Engineer: The target is peptide synthetase Nrp from Nonomuraea, with this sequence: MKAEYEKEADRTAALVEIWREVLSPQDLDENSDLFEAGGTSMQVLEIVGRVSEVMDVDVRLRQIFEHTTPKSLSVFLGASQLKSRR

The starting minibinder is: SSPREIENQALLTAFALAQAGEKEKGRELIRRTFGVPPDDEKKLFFLMDIAKLAYEAQKAAAAQ

A model of the two together, with the target as the first chain:
Amino acid sequence: MKAEYEKEADRTAALVEIWREVLSPQDLDENSDLFEAGGTSMQVLEIVGRVSEVMDVDVRLRQIFEHTTPKSLSVFLGASQLKSRR
Amino acid sequence: SSPREIENQALLTAFALAQAGEKEKGRELIRRTFGVPPDDEKKLFFLMDIAKLAYEAQKAAAAQ
């Protein structure tokens, strides 16, 4: 994961921007569920790709389905990176 | 096989099962592979739709 996303707050803010860019409503926040916000199957796939690219992480489709808000995914990615590093 | 490869293969297999008239077998494969609860039809629907998209993308790539 890129160094600029190691802090949870920075990571969460970046994920909120990805949600907003892909799903379009600008009133989305860190607690906005991608499915409740009206995400289509194409948009879900786009979110997976953008998170992986922007943050240089290997995010799988199952993980997006398990962590459907910017905040929950941010927490998960932080925990995953700590486990990866030992 | 990696977890990503397992997920991708499950998507392709699930859609192939649906095309062969075995849609419920495809749905069960997706539920098991992605950890979808039995009562979460919304996530299952999205994953089955993603399975179709994955199949179509693979077919298009093979045609080139």

Analyst: Every structure here is computed rather than measured, and each effect on binding is a prediction from how a model scores the interface.

Engineer: The first step is I50L, in the binder's third helix. How does it fare?

Analyst: It is strongly disfavored by the calculation. Binder I50 nestles against target S41, L45, L61 and F65, a mostly hydrophobic patch, whereas the leucine variant has no reliable predicted placement. Leucine is just as large and similarly nonpolar, so the patch probably selects for shape, preferring isoleucine's branch close to the backbone.

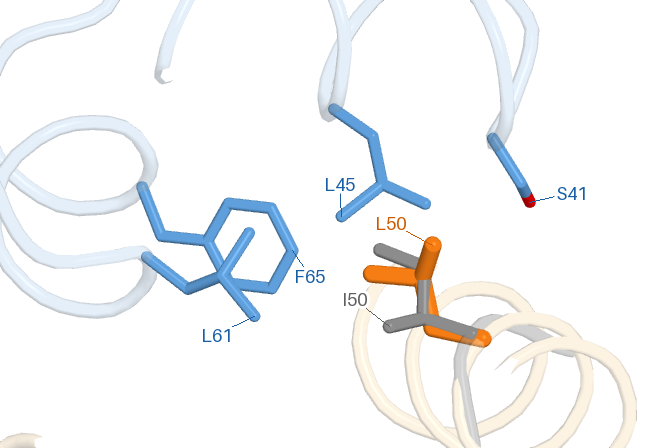
Binder I50L, with the old side chain in gray, the new one in orange, and target S41, L45, L61 and F65 in blue. Throughout, dashed lines are the polar contacts of just the one model drawn; the text counts only contacts that most of the models share.

Engineer: What about F34Y+K42Y+L47K+I50Q?

Analyst: That is far inferior by the score. In the working design, binder F34 touches target L61 and R62, binder K42 grazes target F35, and binder L47 and I50 both cover target L61 and F65. The variant cannot be positioned with confidence. Putting lysine and glutamine against nonpolar surface is a plausible cost, though no single substitution can be blamed.

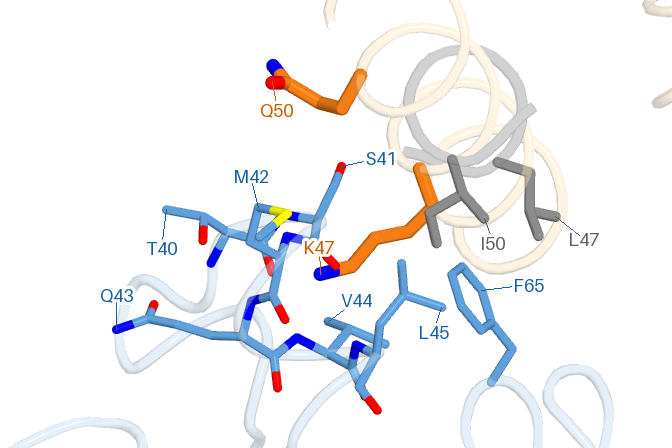
Binder I50Q and L47K, laid onto the earlier design's pose, near target S41, V44, L45 and F65.

Engineer: And R4H+E7K+L11I+F46L?

Analyst: The calculation disfavors it heavily, and no dependable complex emerges. Beforehand, binder R4 and E7 form salt bridges with target D58 and R60 respectively, binder L11 brushes target L61, and binder F46 lies on target F35, G39 and F65. E7K puts a positive charge beside the target's arginine, which may repel it, but that effect is not isolated.

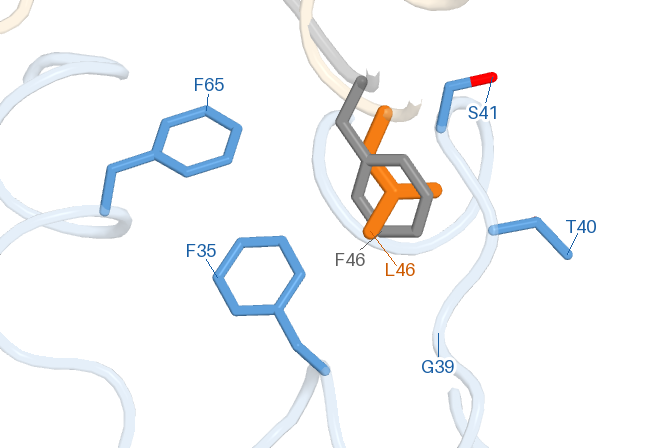
Binder F46L beside target F35, G39, T40, S41 and F65.

Engineer: How does P3S+E7I+F46Y+D49H compare?

Analyst: By the score it is much inferior. Binder P3 and E7 originally meet target R60, binder F46 sits against target F35 and F65, and binder D49 hydrogen-bonds to target S41. The new contacts are too uncertain to describe. Removing both carboxylates could undo polar anchors on separate helices, although the other substitutions may contribute.

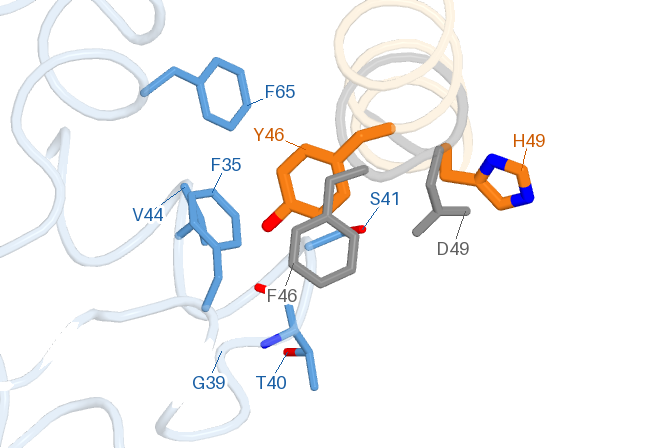
Binder F46Y and D49H with target F35, G39, S41 and F65.

Engineer: What does F34L do alone, in the second helix?

Analyst: It is disfavored by the calculation. The binder's phenylalanine rests on target L61 and R62, which leucine only just reaches, and binder L47 also loses contact with target L61. The larger, flat ring seems to fill this space better.

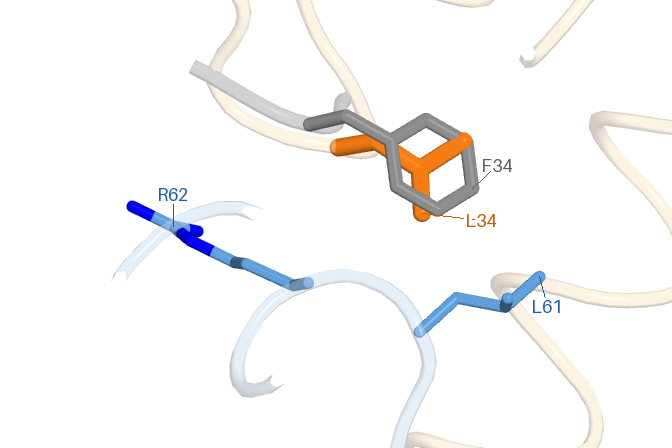
Binder F34L next to target L61 and R62.

Engineer: Suppose the step is R4E+L11I+G35L+L47F.

Analyst: The result is far inferior by the score, with no trustworthy binding arrangement. Binder R4 pairs with target D58 and hydrogen-bonds to the backbone of target V59, so glutamate would bring like charges together. Binder G35, in a loop skimming target R62, and binder L47, against target L61 and F65, both gain bulk, while L11I reshapes a marginal contact. Repulsion or crowding could be responsible.

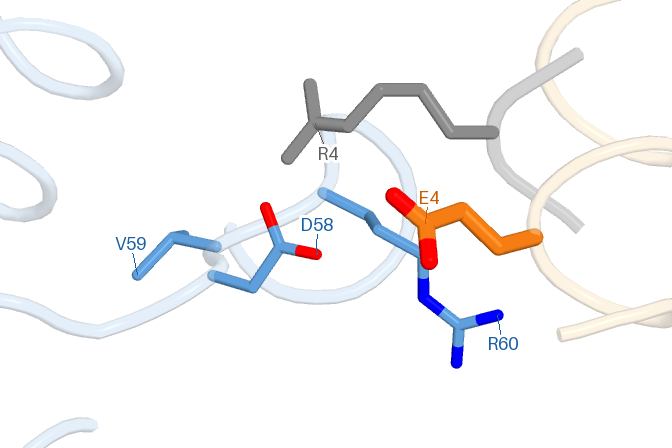
Binder R4E with target D58, V59 and R60.

Engineer: What happens with E7D, in the first helix?

Analyst: The calculation strongly disfavors it. Binder E7 lies along target R60 and forms a salt bridge with it, but with aspartate the model finds no convincing complex. The charge is unchanged and the side chain is one carbon shorter, which suggests that reach matters. Aspartate is also less suited to a helix.

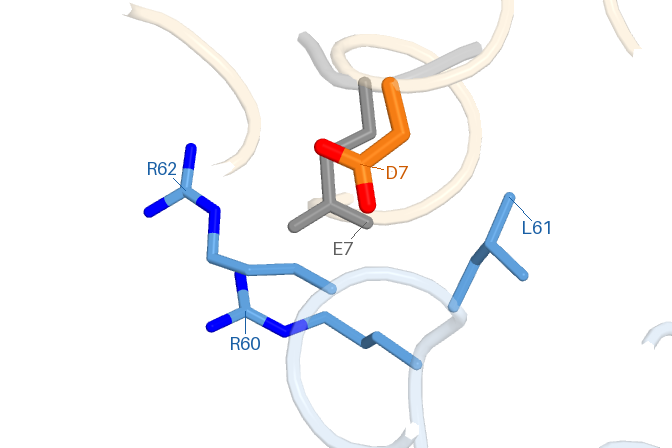
Binder E7D near target R60, L61 and R62.

Engineer: And E7L at the same position?

Analyst: It too is greatly inferior by the score, leaving the binder's placement unresolved. Leucine suits a helix and could touch the nonpolar stem of target R60, but it cannot pair with the charge. Together with E7D, this implies that the position needs both glutamate's length and its carboxylate.

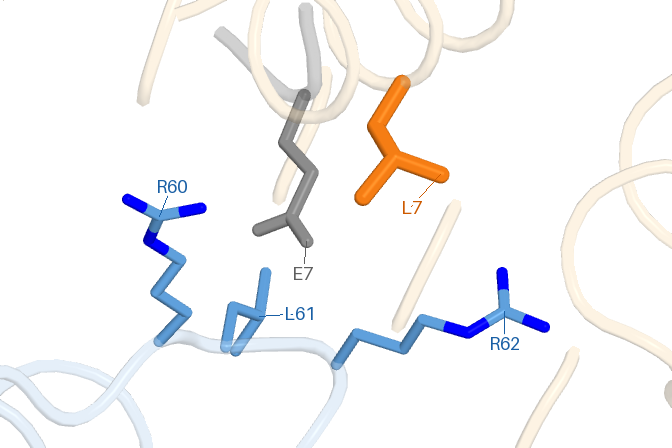
Binder E7L near target R60, L61 and R62.

Engineer: How about K43P, in the third helix?

Analyst: That substitution is disfavored by the calculation. Binder K43 leans on target F65 and hydrogen-bonds to its backbone, whereas proline loses the bond and keeps only a glancing contact. The likely cost is the missing long chain with its donor tip, and proline may also strain the helix.

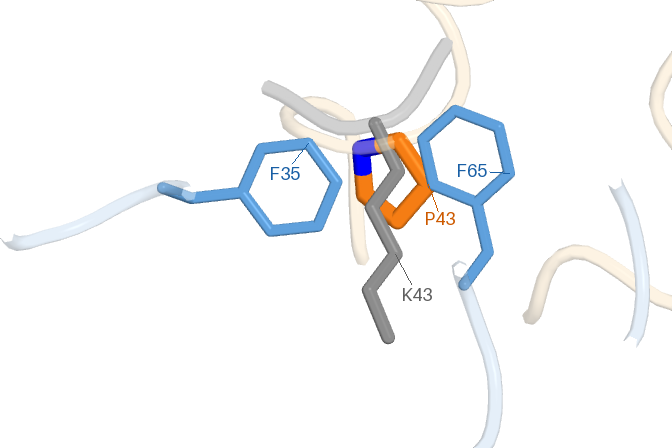
Binder K43P with target F35 and F65.

Engineer: What does P3S do by itself?

Analyst: It comes out inferior by the score. Serine still touches target R60, as proline does, but the salt bridge from binder E7 to that arginine disappears. The rigid proline at the start of the first helix may help keep the charged pair aligned.

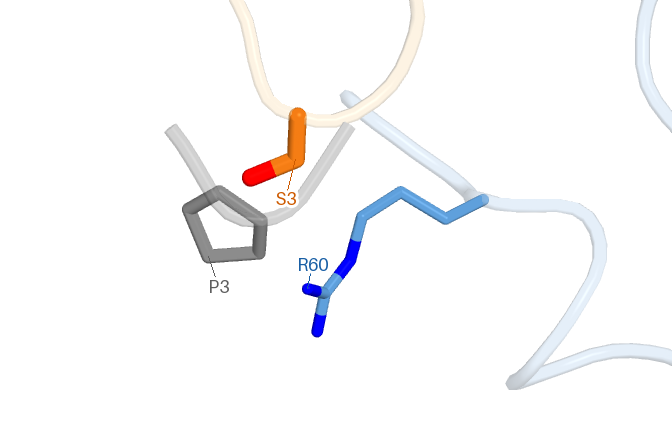
Binder P3S beside target R60.

Engineer: What is the outcome of F46N, in the third helix?

Analyst: It is strongly favored by the calculation and enters the working design. Binder F46 contacts target F35, G39 and F65. Asparagine keeps both aromatic neighbors and meets target S41, while binder K43 gains contact with target F35. A smaller, polar side chain plausibly suits this border between aromatic rings and a loop, and may leave the lysine room to settle.

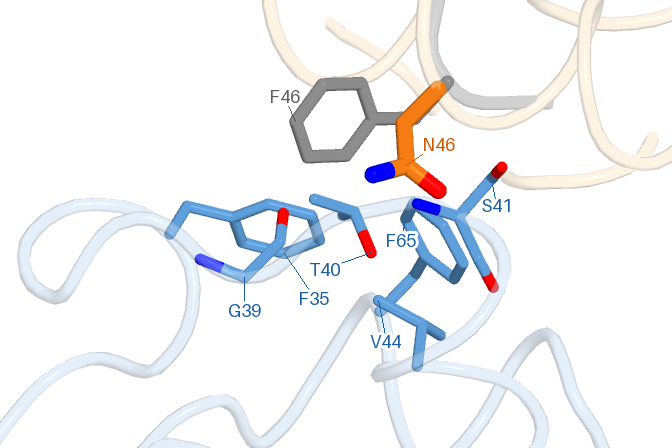
Binder F46N among target F35, G39, S41 and F65.

Engineer: With N46 in place, what does Q58Y do?

Analyst: The score rates it far inferior. Binder position 58 lies late in the third helix, and neither glutamine nor tyrosine makes a lasting contact with the target there. The contacts do not explain this result.

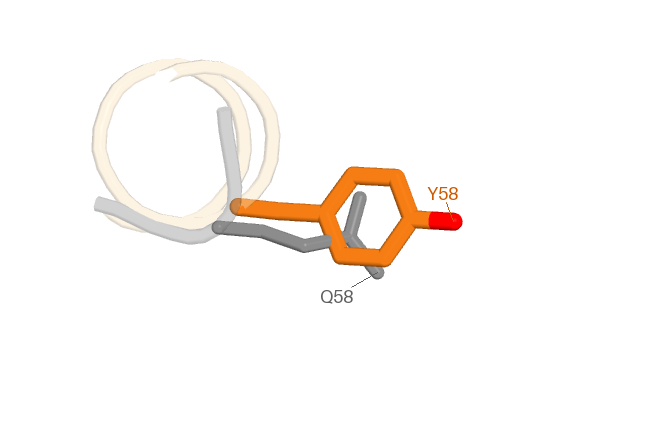
Binder Q58Y, with no target residue close enough to be drawn.

Engineer: And K42R, early in that helix?

Analyst: It is about level by the score, so the working design keeps lysine. Either side chain rests against target F35. Both are long and positively charged, and they appear to do much the same job here.

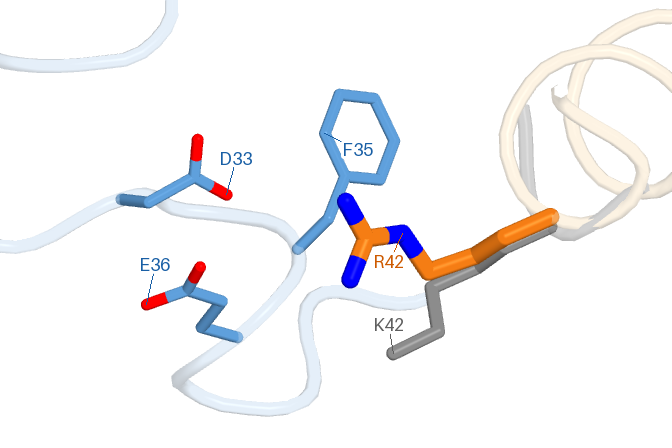
Binder K42R with target D33, F35 and E36.

Engineer: How does L53I turn out?

Analyst: The calculation disfavors it. Binder L53 touches target M42, and isoleucine reaches target L45 as well. Meanwhile binder N46 trades its close packing against target S41 for a hydrogen bond to it. These contacts offer no clear explanation, though isoleucine's branching may sit less comfortably at this point in the helix. An added contact need not improve a design.

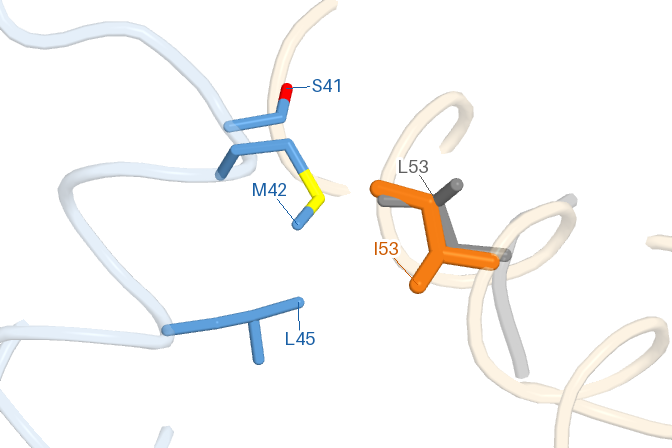
Binder L53I beside target S41, M42 and L45.

Engineer: What about E7D+L11V+G35S+I50N?

Analyst: It is much inferior by the score, and its position on the target is uncertain. E7D shortens the partner of target R60, a substitution already strongly disfavored alone. I50N puts a polar amide where isoleucine meets target S41, V44, L45, L61 and F65. Either could hurt, and effects from binder positions 11 and 35, which lightly touch target L61 and R62 respectively, cannot be excluded.

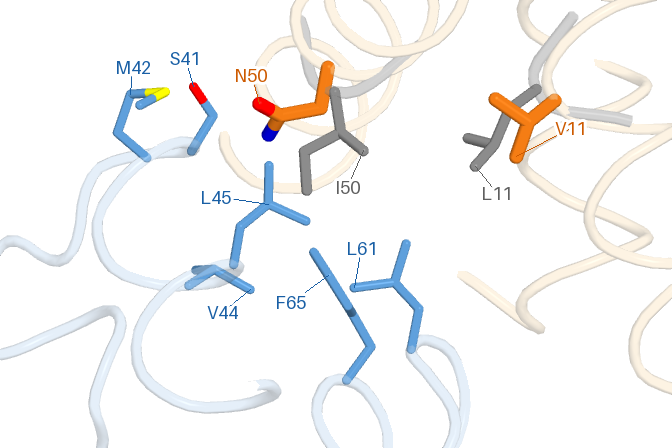
Binder I50N and L11V, laid onto the earlier design's pose, near target S41, V44, L45, L61 and F65.

Engineer: How does R31V+K42R+L44I+M48F fare?

Analyst: It is superior by the score, and all four substitutions join the working design. Binder R42 keeps lysine's contact with target F35 and adds a hydrogen bond to its backbone. Binder V36, in a loop, now reaches target F65, while binder L47 lets go of target L61. Binder positions 31, 44 and 48 have no persistent target contact before or after, so they may act by adjusting how the helices fit together. K42R alone makes little difference, so the credit stays with the combination.

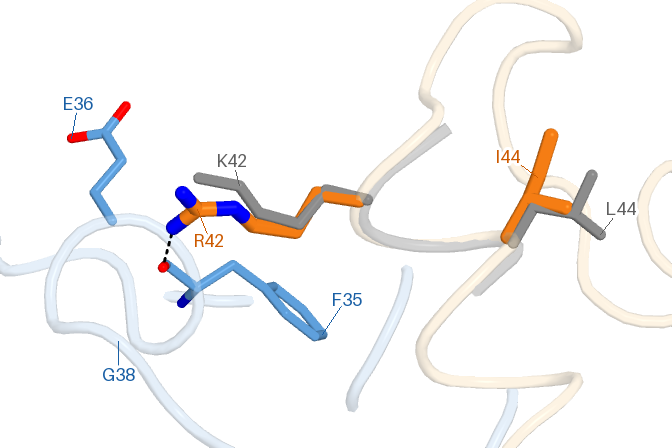
Binder K42R and L44I with target F35, E36 and G38.

Engineer: Which design is best overall?

Analyst: The one carrying R31V+K42R+L44I+F46N+M48F, which is far superior to the start by the score and has a confidently predicted interface: SSPREIENQALLTAFALAQAGEKEKGRELIVRTFGVPPDDERKIFNLFDIAKLAYEAQKAAAAQ

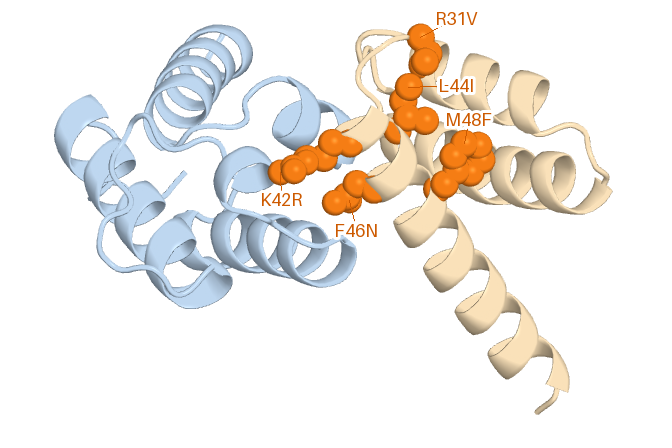
The whole final complex, with the target in pale blue, the binder in pale orange and the side chains that differ from the start as orange spheres.

Engineer: So what does this target want from a binder?

Analyst: The predictions favor a closely fitted nonpolar center. Isoleucine at binder position 50 covers target V44, L45, L61 and F65, phenylalanine at binder 34 lies on target L61 and R62, and leucine at binder 53 meets target M42. Binder V36 and L47 add cover for target F65.

Around that center, they favor polar side chains of suitable length. Binder E7 pairs with target R60, apparently helped by binder P3. The long binder residues R42 and K43 reach the backbones of target F35 and F65 respectively. The compact binder N46 hydrogen-bonds to the backbone of target G39 in the final complex, and binder D49 bonds to target S41.

On the binder, the predictions argue against shortening or neutralizing E7, shrinking F34, swapping P3 for serine, placing proline at 43 or tyrosine at 58, and restoring phenylalanine at 46. Even exchanging leucine and isoleucine is disfavored at both 50 and 53, so shape appears to matter as well as hydrophobicity.